# A Nanobody Against a DUF2442 Domain: Reading the Interface Swap by Swap

Our target was a DUF2442 domain-containing protein from Treponema, and our binder was a nanobody. We began with the two sequences.

Target sequence: MFKWAVTAVQPNPDFTLLITFAKGKKRLFDCKTIFNRKYAERLKDIDFFMKAKADHQTVMWTEDLDISPEFLYENSVKVK

Starting nanobody: QVQLVESGGRLVQTGGSLRLSCAASGDVFSISIMGWFRQAPGKEREFVAAIKRSSGTTYYADSVAGRFTISRDNAKNTVALQMNSLKPEDTAIYYCAAWILLPGLVPKQYWGQGTQVTVSS

Residues were numbered sequentially along each chain. Nothing here was tested at the bench: structures and binding effects alike were computational predictions.

The site on the target combined strand residues (Gln10, Pro11, Asn12, Leu18, Lys26, Leu28, Lys53), helix residues (Ile46, Asp47, Met50) and loop residues (Pro13, Asp14, Asp45, Val79, Lys80). In the starting model, the binder's CDR3 covered much of it. Trp99 and Leu101 lay near target Asn12, Pro107 reached Leu18 and Leu28, and Gly104 and Val106 made backbone hydrogen bonds with Lys80. From CDR1, Ile33 met Pro13. From the framework, Glu44 formed a salt bridge with Lys53, while Phe47 rested on Ile46 and Asp47.

Each variant was compared with the parent sequence, meaning the best design so far.

## 1. Positions 33, 107 and 109

The first variant put tyrosine in place of Ile33, isoleucine in place of Pro107 and histidine in place of Gln109. In the parent sequence, Ile33 touched target Pro13, Pro107 sat against Asn12, Leu18 and Leu28, and Gln109 met Gln10.

Computed binding went down sharply, so the parent sequence stayed. The model gave no trustworthy placement for the new side chains, and with three swaps made together, the blame could not be assigned.

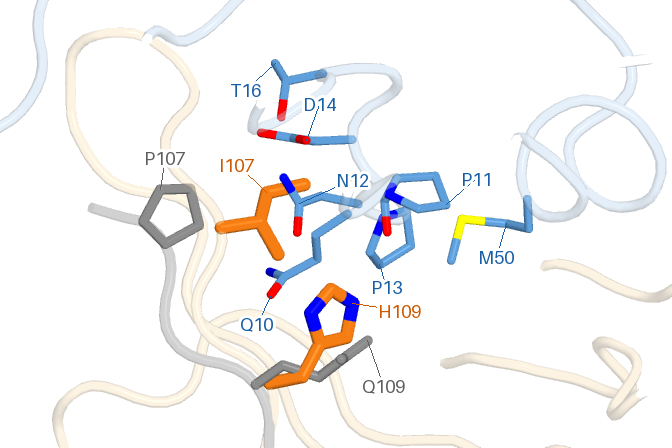
Close-up of isoleucine in place of Pro107 and histidine in place of Gln109, laid onto the earlier pose near target Gln10, Asn12 and Pro13, with the old side chains gray, the new ones orange and the target blue. Dashes in these pictures mark polar contacts in a single prediction; some don't hold up in repeat predictions, and the text doesn't count them.

## 2. Positions 99 and 105

Next came isoleucine in place of Trp99 and lysine in place of Leu105, both in CDR3. Trp99 had lain against target Asn12 and Pro13; Leu105 had only grazed Val79 and Lys80.

The pair was predicted to be strongly deleterious and was dropped. No reliable new contacts could be read. One possible factor was charge, since the new lysine would have arrived near the target's own Lys80.

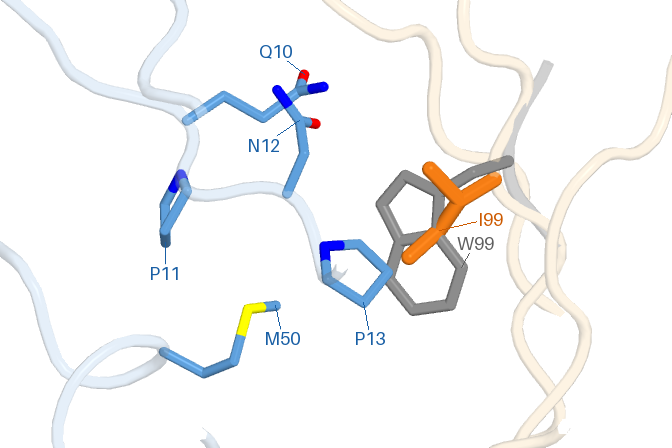
Close-up of isoleucine in place of Trp99, laid onto the earlier pose near target Asn12 and Pro13.

## 3. Positions 104 and 105

This variant carried valine in place of Gly104 and tyrosine in place of Leu105. Gly104 held a backbone-to-backbone hydrogen bond with target Lys80, beside the light touch of Leu105 on Val79 and Lys80.

The calculation strongly disfavored it, and the parent sequence was unchanged. The interface was not modelled with confidence. Both new side chains were bulkier than the old, which may have crowded this stretch, but the swaps were not separated.

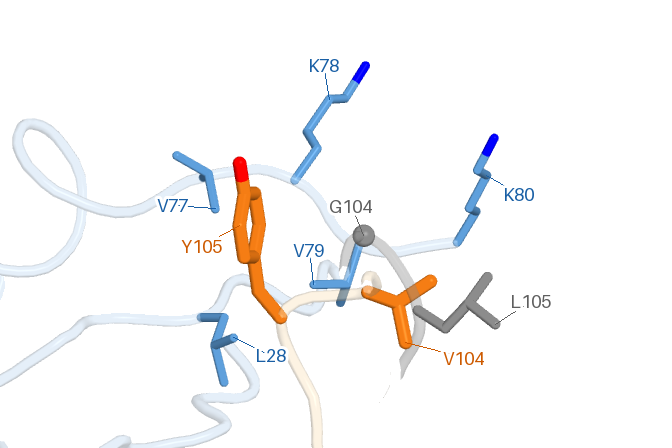
Close-up of valine in place of Gly104 and tyrosine in place of Leu105, laid onto the earlier pose near target Val79 and Lys80.

## 4. Positions 50, 105 and 106

Here valine took the place of Ala50 in CDR2, while CDR3 received valine in place of Leu105 and glutamate in place of Val106. Ala50 had no steady target contact, and Leu105 had little. Val106 sat against Leu18, Val79 and Lys80 and shared a backbone hydrogen bond with Lys80.

Computed binding went up, and all three swaps joined the parent sequence. Glu106 kept Leu18 and Val79 and gained a salt bridge with target Lys26. Val50 lightly touched Pro13 and Ile46, Val105 behaved much like Leu105, and Ala61 lost its contact with Asp47. The new charge pairing may have helped, but the credit belonged to the trio.

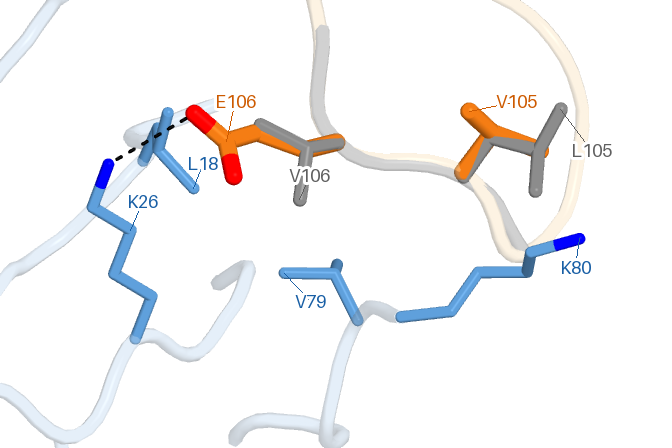
Close-up of valine in place of Leu105 and glutamate in place of Val106, with target Leu18, Lys26, Val79 and Lys80.

## 5. Positions 59 and 107

Now phenylalanine stood in place of Tyr59 and valine in place of Pro107. Tyr59, in CDR2, rested on target Ile46; Pro107 rested on Asn12, Leu18 and Leu28.

This was expected to hurt binding badly, and neither swap was kept. The prediction offered no dependable contacts for either residue, so they could not explain the drop or say which swap mattered more.

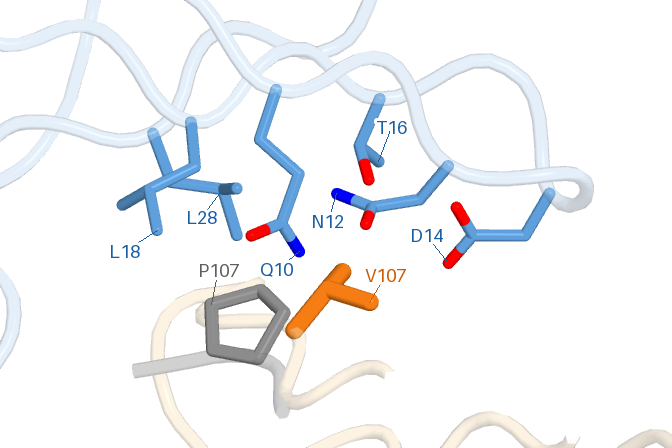
Close-up of valine in place of Pro107, laid onto the earlier pose near target Asn12, Leu18 and Leu28.

## 6. Position 106

A single swap followed: tryptophan in place of Glu106, the residue bridged to target Lys26 and lying against Leu18 and Val79.

Computed binding fell steeply, and Glu106 stayed. Trp106 still met Lys26 and Val79, but the salt bridge and the Leu18 contact were gone. Nearby, Gly104 lost its hydrogen bond with Lys80, and Pro107 its contact with Asn12. The likely reason was size: tryptophan seemed too large to fit without disturbing its neighbors.

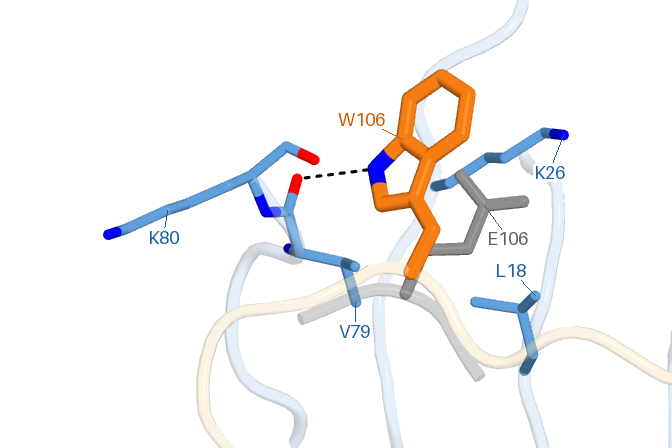
Close-up of tryptophan in place of Glu106, with target Leu18, Lys26, Val79 and Lys80.

## 7. Positions 105, 106 and 109

Three CDR3 swaps came together: glutamate in place of Val105, proline in place of Glu106 and threonine in place of Gln109. Val105 made only slight contact with Val79 and Lys80, Glu106 held its Lys26 salt bridge, and Gln109 both touched and hydrogen-bonded to target Gln10.

The set was predicted to be highly deleterious and went no further. Its binding pose was too uncertain to interpret. Moving the negative charge from 106 to 105 did not preserve the predicted binding, though the other changes clouded that comparison.

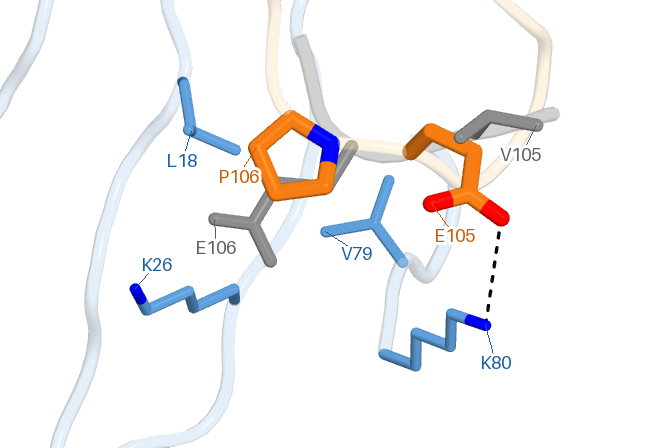
Close-up of glutamate in place of Val105 and proline in place of Glu106, with target Leu18, Lys26, Val79 and Lys80.

## 8. Positions 101, 104 and 107

This variant had proline in place of Leu101, histidine in place of Gly104 and serine in place of Pro107. Leu101 lay against target Asn12 and Asp14, Gly104 bonded to Lys80 through its backbone, and Pro107 covered Asn12, Leu18 and Leu28.

The calculation disfavored it by a wide margin, leaving the parent sequence in place. No new contact could be trusted. Small, polar serine was a poor match for Leu18 and Leu28, which may have contributed.

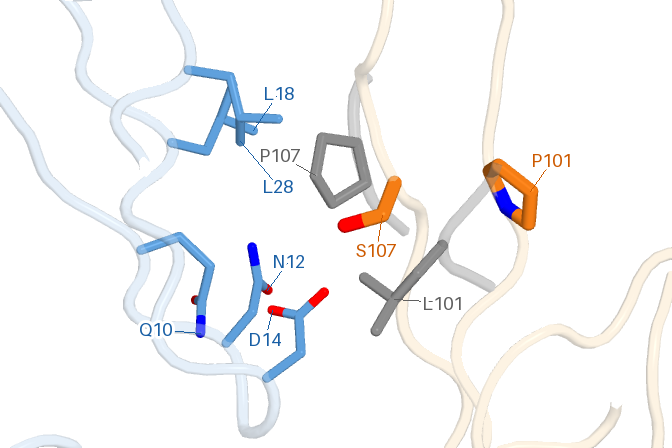
Close-up of proline in place of Leu101 and serine in place of Pro107, with target Asn12, Asp14, Leu18 and Leu28.

## 9. Position 33

Tyrosine in place of Ile33 returned, this time alone. The isoleucine touched target Pro13.

The swap was favored by the calculation and entered the parent sequence. Tyr33 kept Pro13 and added Asp14, plausibly because its larger, aromatic side chain with a polar end suited both. Elsewhere, Phe47 gained Met50 as Phe37 lost it, and Gln109 lost its hydrogen bond to Gln10. Asp62 gained a backbone hydrogen bond to Asp47, although their like charges now sat close.

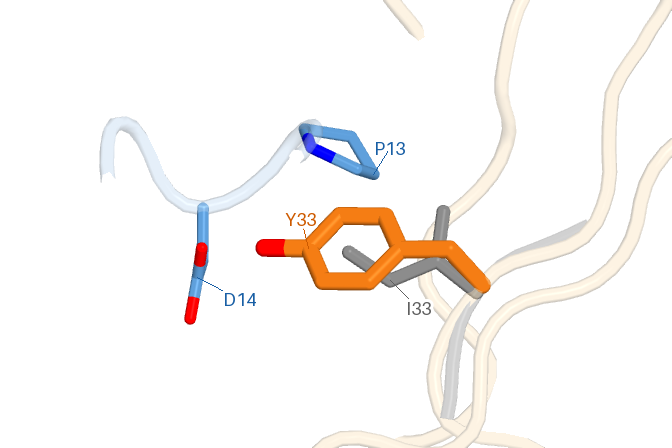
Close-up of tyrosine in place of Ile33, with target Pro13 and Asp14.

## 10. Positions 53 and 59

Two CDR2 swaps followed: tryptophan in place of Arg53 and methionine in place of Tyr59. Arg53 had no steady contact with the target, while Tyr59 rested on Ile46.

Together they were predicted to be beneficial, and both were carried forward. Trp53 still had no steady contact, and Met59 still met Ile46. The contacts therefore did not explain the gain, nor could it be divided between the two.

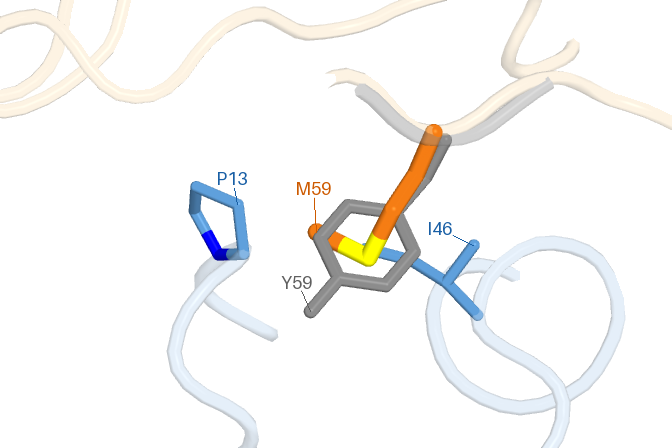
Close-up of methionine in place of Tyr59, with target Pro13 and Ile46.

## 11. Position 99

Isoleucine in place of Trp99 was then tried by itself. The tryptophan lay across target Asn12 and Pro13.

Computed binding dropped heavily, and Trp99 was retained. The new interface could not be placed with confidence. Isoleucine is smaller and not aromatic, so it probably could not replace tryptophan's broad surface here.

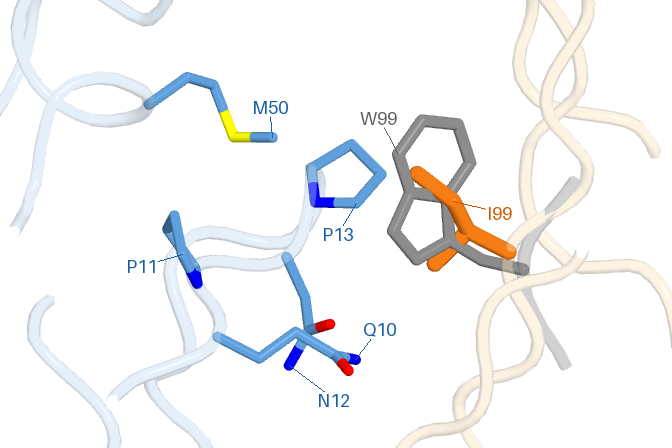
Close-up of isoleucine in place of Trp99, laid onto the earlier pose near target Asn12 and Pro13.

## 12. Position 106

Proline in place of Glu106 was also isolated. The glutamate met Leu18, Lys26 and Val79, with its salt bridge to Lys26.

The swap was expected to hurt severely, so the parent sequence did not change. Pro106 had no steady target contact, while Trp99 lost Asn12 and Gly104 lost its hydrogen bond with Lys80. Proline's rigid ring may have been incompatible with the loop's shape.

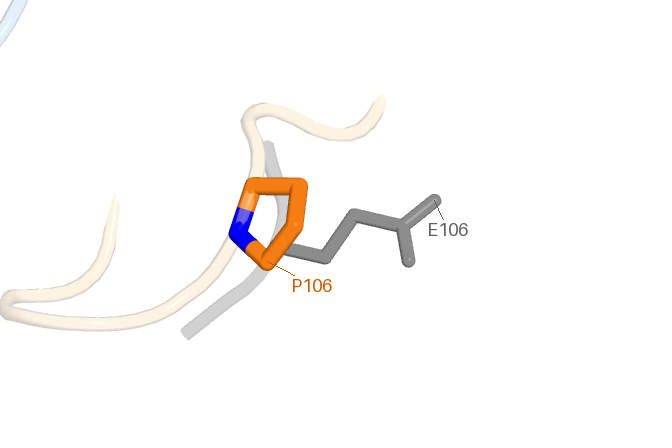
Close-up of proline in place of Glu106, with the old binder laid onto the new pose and no target residue close enough to be drawn.

## 13. Positions 33, 105 and 107

This variant combined arginine in place of Tyr33, alanine in place of Val105 and leucine in place of Pro107. Tyr33 touched target Pro13 and Asp14, Val105 only skimmed Val79, and Pro107 met Asn12, Leu18 and Leu28.

It was predicted to be very deleterious, and none of it was adopted. No contacts could be assigned with confidence. Leucine is as oily as that part of the target, so greasiness alone evidently did not rescue the combination.

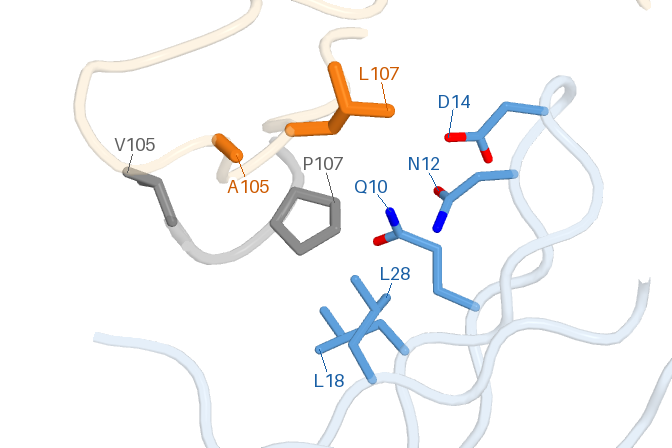
Close-up of alanine in place of Val105 and leucine in place of Pro107, laid onto the earlier pose near target Asn12, Leu18 and Leu28.

## 14. Positions 101 and 107

Next were aspartate in place of Leu101 and lysine in place of Pro107. Leu101 sat by target Asn12 and Asp14; Pro107 sat by Asn12, Leu18 and Leu28.

The calculation disfavored the pair strongly, and the parent sequence held. The pose was unreliable, but charge offered a plausible reason: Asp101 would have approached the target's Asp14, and Lys107 its oily leucines.

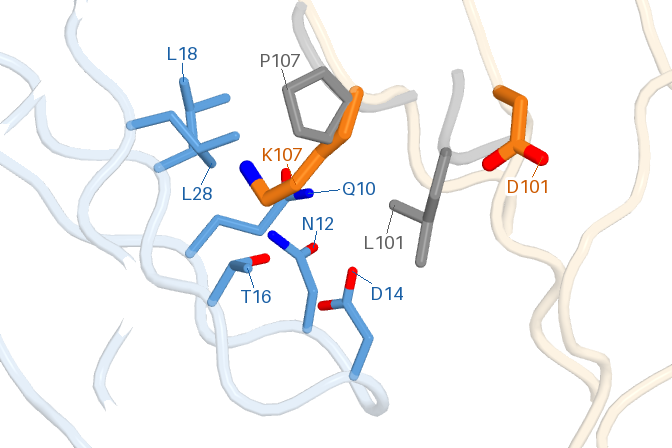
Close-up of aspartate in place of Leu101 and lysine in place of Pro107, laid onto the earlier pose near target Asn12, Asp14, Leu18 and Leu28.

## 15. Position 106

Valine in place of Glu106 restored the starting residue in the newer background. Glu106 was touching Leu18, Lys26 and Val79 and bridging to Lys26.

The swap was predicted to be neutral, and the parent sequence kept its glutamate. Val106 gave up the salt bridge but held all three neighbors and added Lys80. Its oily contacts may have compensated for the lost charge pairing.

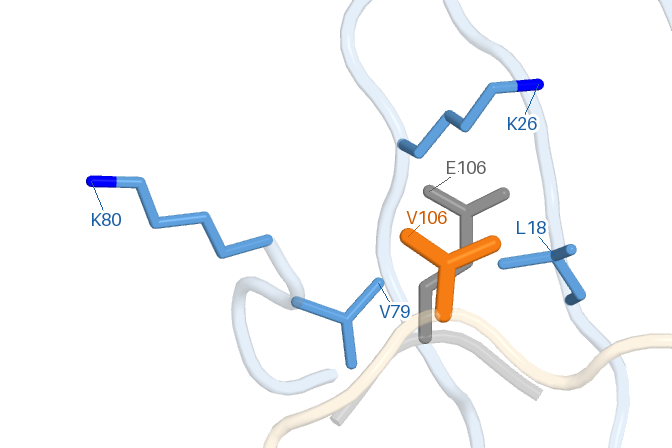
Close-up of valine in place of Glu106, with target Leu18, Lys26, Val79 and Lys80.

## 16. Positions 33 and 109

Arginine in place of Tyr33 came back, now with leucine in place of Gln109. Tyr33 met target Pro13 and Asp14, and Gln109 met Gln10.

Computed binding went down greatly, and both swaps were set aside. No firm contacts emerged. Leucine could not offer Gln10 a polar partner, but the result did not show which swap did the harm.

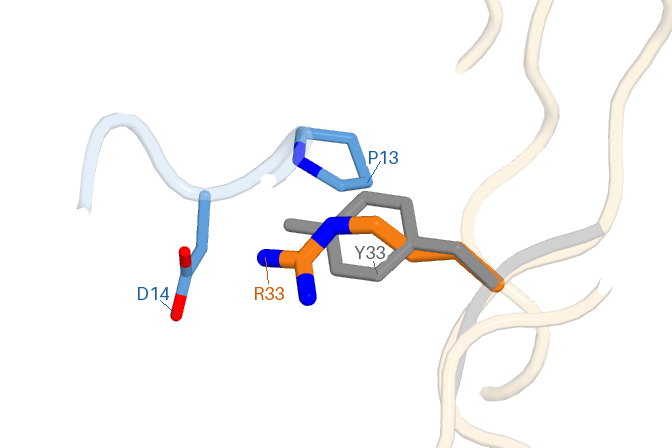
Close-up of arginine in place of Tyr33, laid onto the earlier pose near target Pro13 and Asp14.

## 17. Position 33

Lysine in place of Tyr33 tested a positive charge there on its own, against the same Pro13 and Asp14 contacts.

This, too, was expected to hurt a great deal, and Tyr33 remained. The new side chain had no trustworthy position. Possible attraction to Asp14 evidently did not make up for losing the aromatic ring.

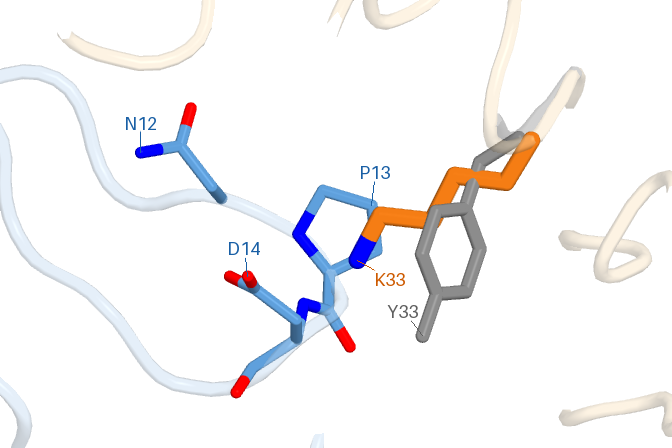
Close-up of lysine in place of Tyr33, laid onto the earlier pose near target Asn12, Pro13 and Asp14.

## 18. Position 33

The last variant placed isoleucine, the starting residue, in place of Tyr33, which was still touching Pro13 and Asp14.

The calculation disfavored it plainly, though less drastically than lysine, and the parent sequence stood. Ile33 kept Pro13 but lost Asp14, consistent with its smaller, wholly nonpolar side chain.

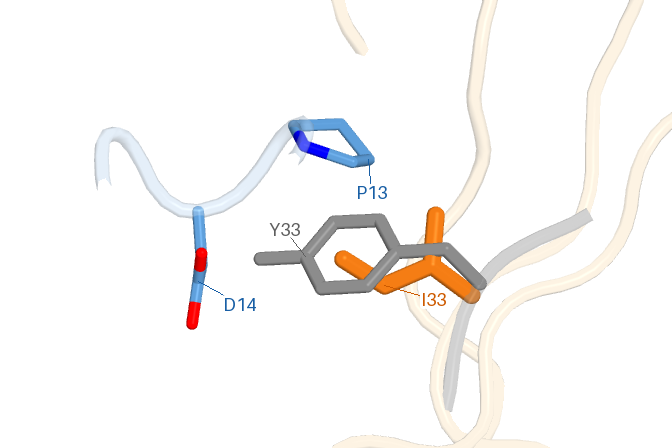
Close-up of isoleucine in place of Tyr33, with target Pro13 and Asp14.

## The final design

The best design carried Tyr33, Val50, Trp53, Met59, Val105 and Glu106. Its predicted gain over the start was large, and its interface was modelled with confidence.

Final nanobody: QVQLVESGGRLVQTGGSLRLSCAASGDVFSISYMGWFRQAPGKEREFVAVIKWSSGTTMYADSVAGRFTISRDNAKNTVALQMNSLKPEDTAIYYCAAWILLPGVEPKQYWGQGTQVTVSS

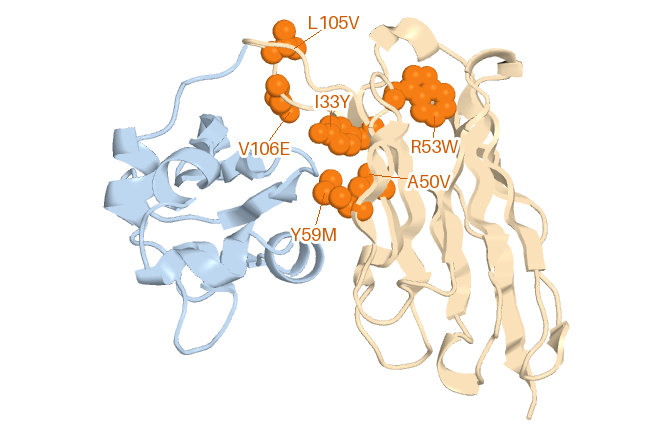
The whole final complex, with the target pale blue, the binder pale orange and the side chains that differ from the start shown as orange spheres.

## What this target wants from a binder

The predictions favored an aromatic side chain at two binder positions. Trp99 covered target Asn12 and Pro13, and isoleucine alone there was strongly disfavored. Tyr33 met Pro13 and Asp14; isoleucine was worse, and lysine much worse.

At position 106, beside Leu18, Lys26 and Val79, glutamate and valine scored alike in the later background. The salt bridge was thus compatible with good predicted binding, not essential to it. Tryptophan and proline were best avoided.

Other lessons were less certain. Pro107 faced Asn12, Leu18 and Leu28, and every variant replacing it did far worse, but always alongside other swaps. The same caution applied to Leu101, Gly104 and Gln109: keeping them was the safer choice, not a proven need. At 105, valine was acceptable within a favored trio. In CDR2, Val50, Trp53 and Met59 also arrived in favored combinations, so their separate worth stayed unknown.

For the next design, the predictions favored keeping the aromatic pair at 33 and 99, preserving the CDR3 stretch from 101 to 109 apart from the tolerated choices at 105 and 106, and testing uncertain positions one swap at a time.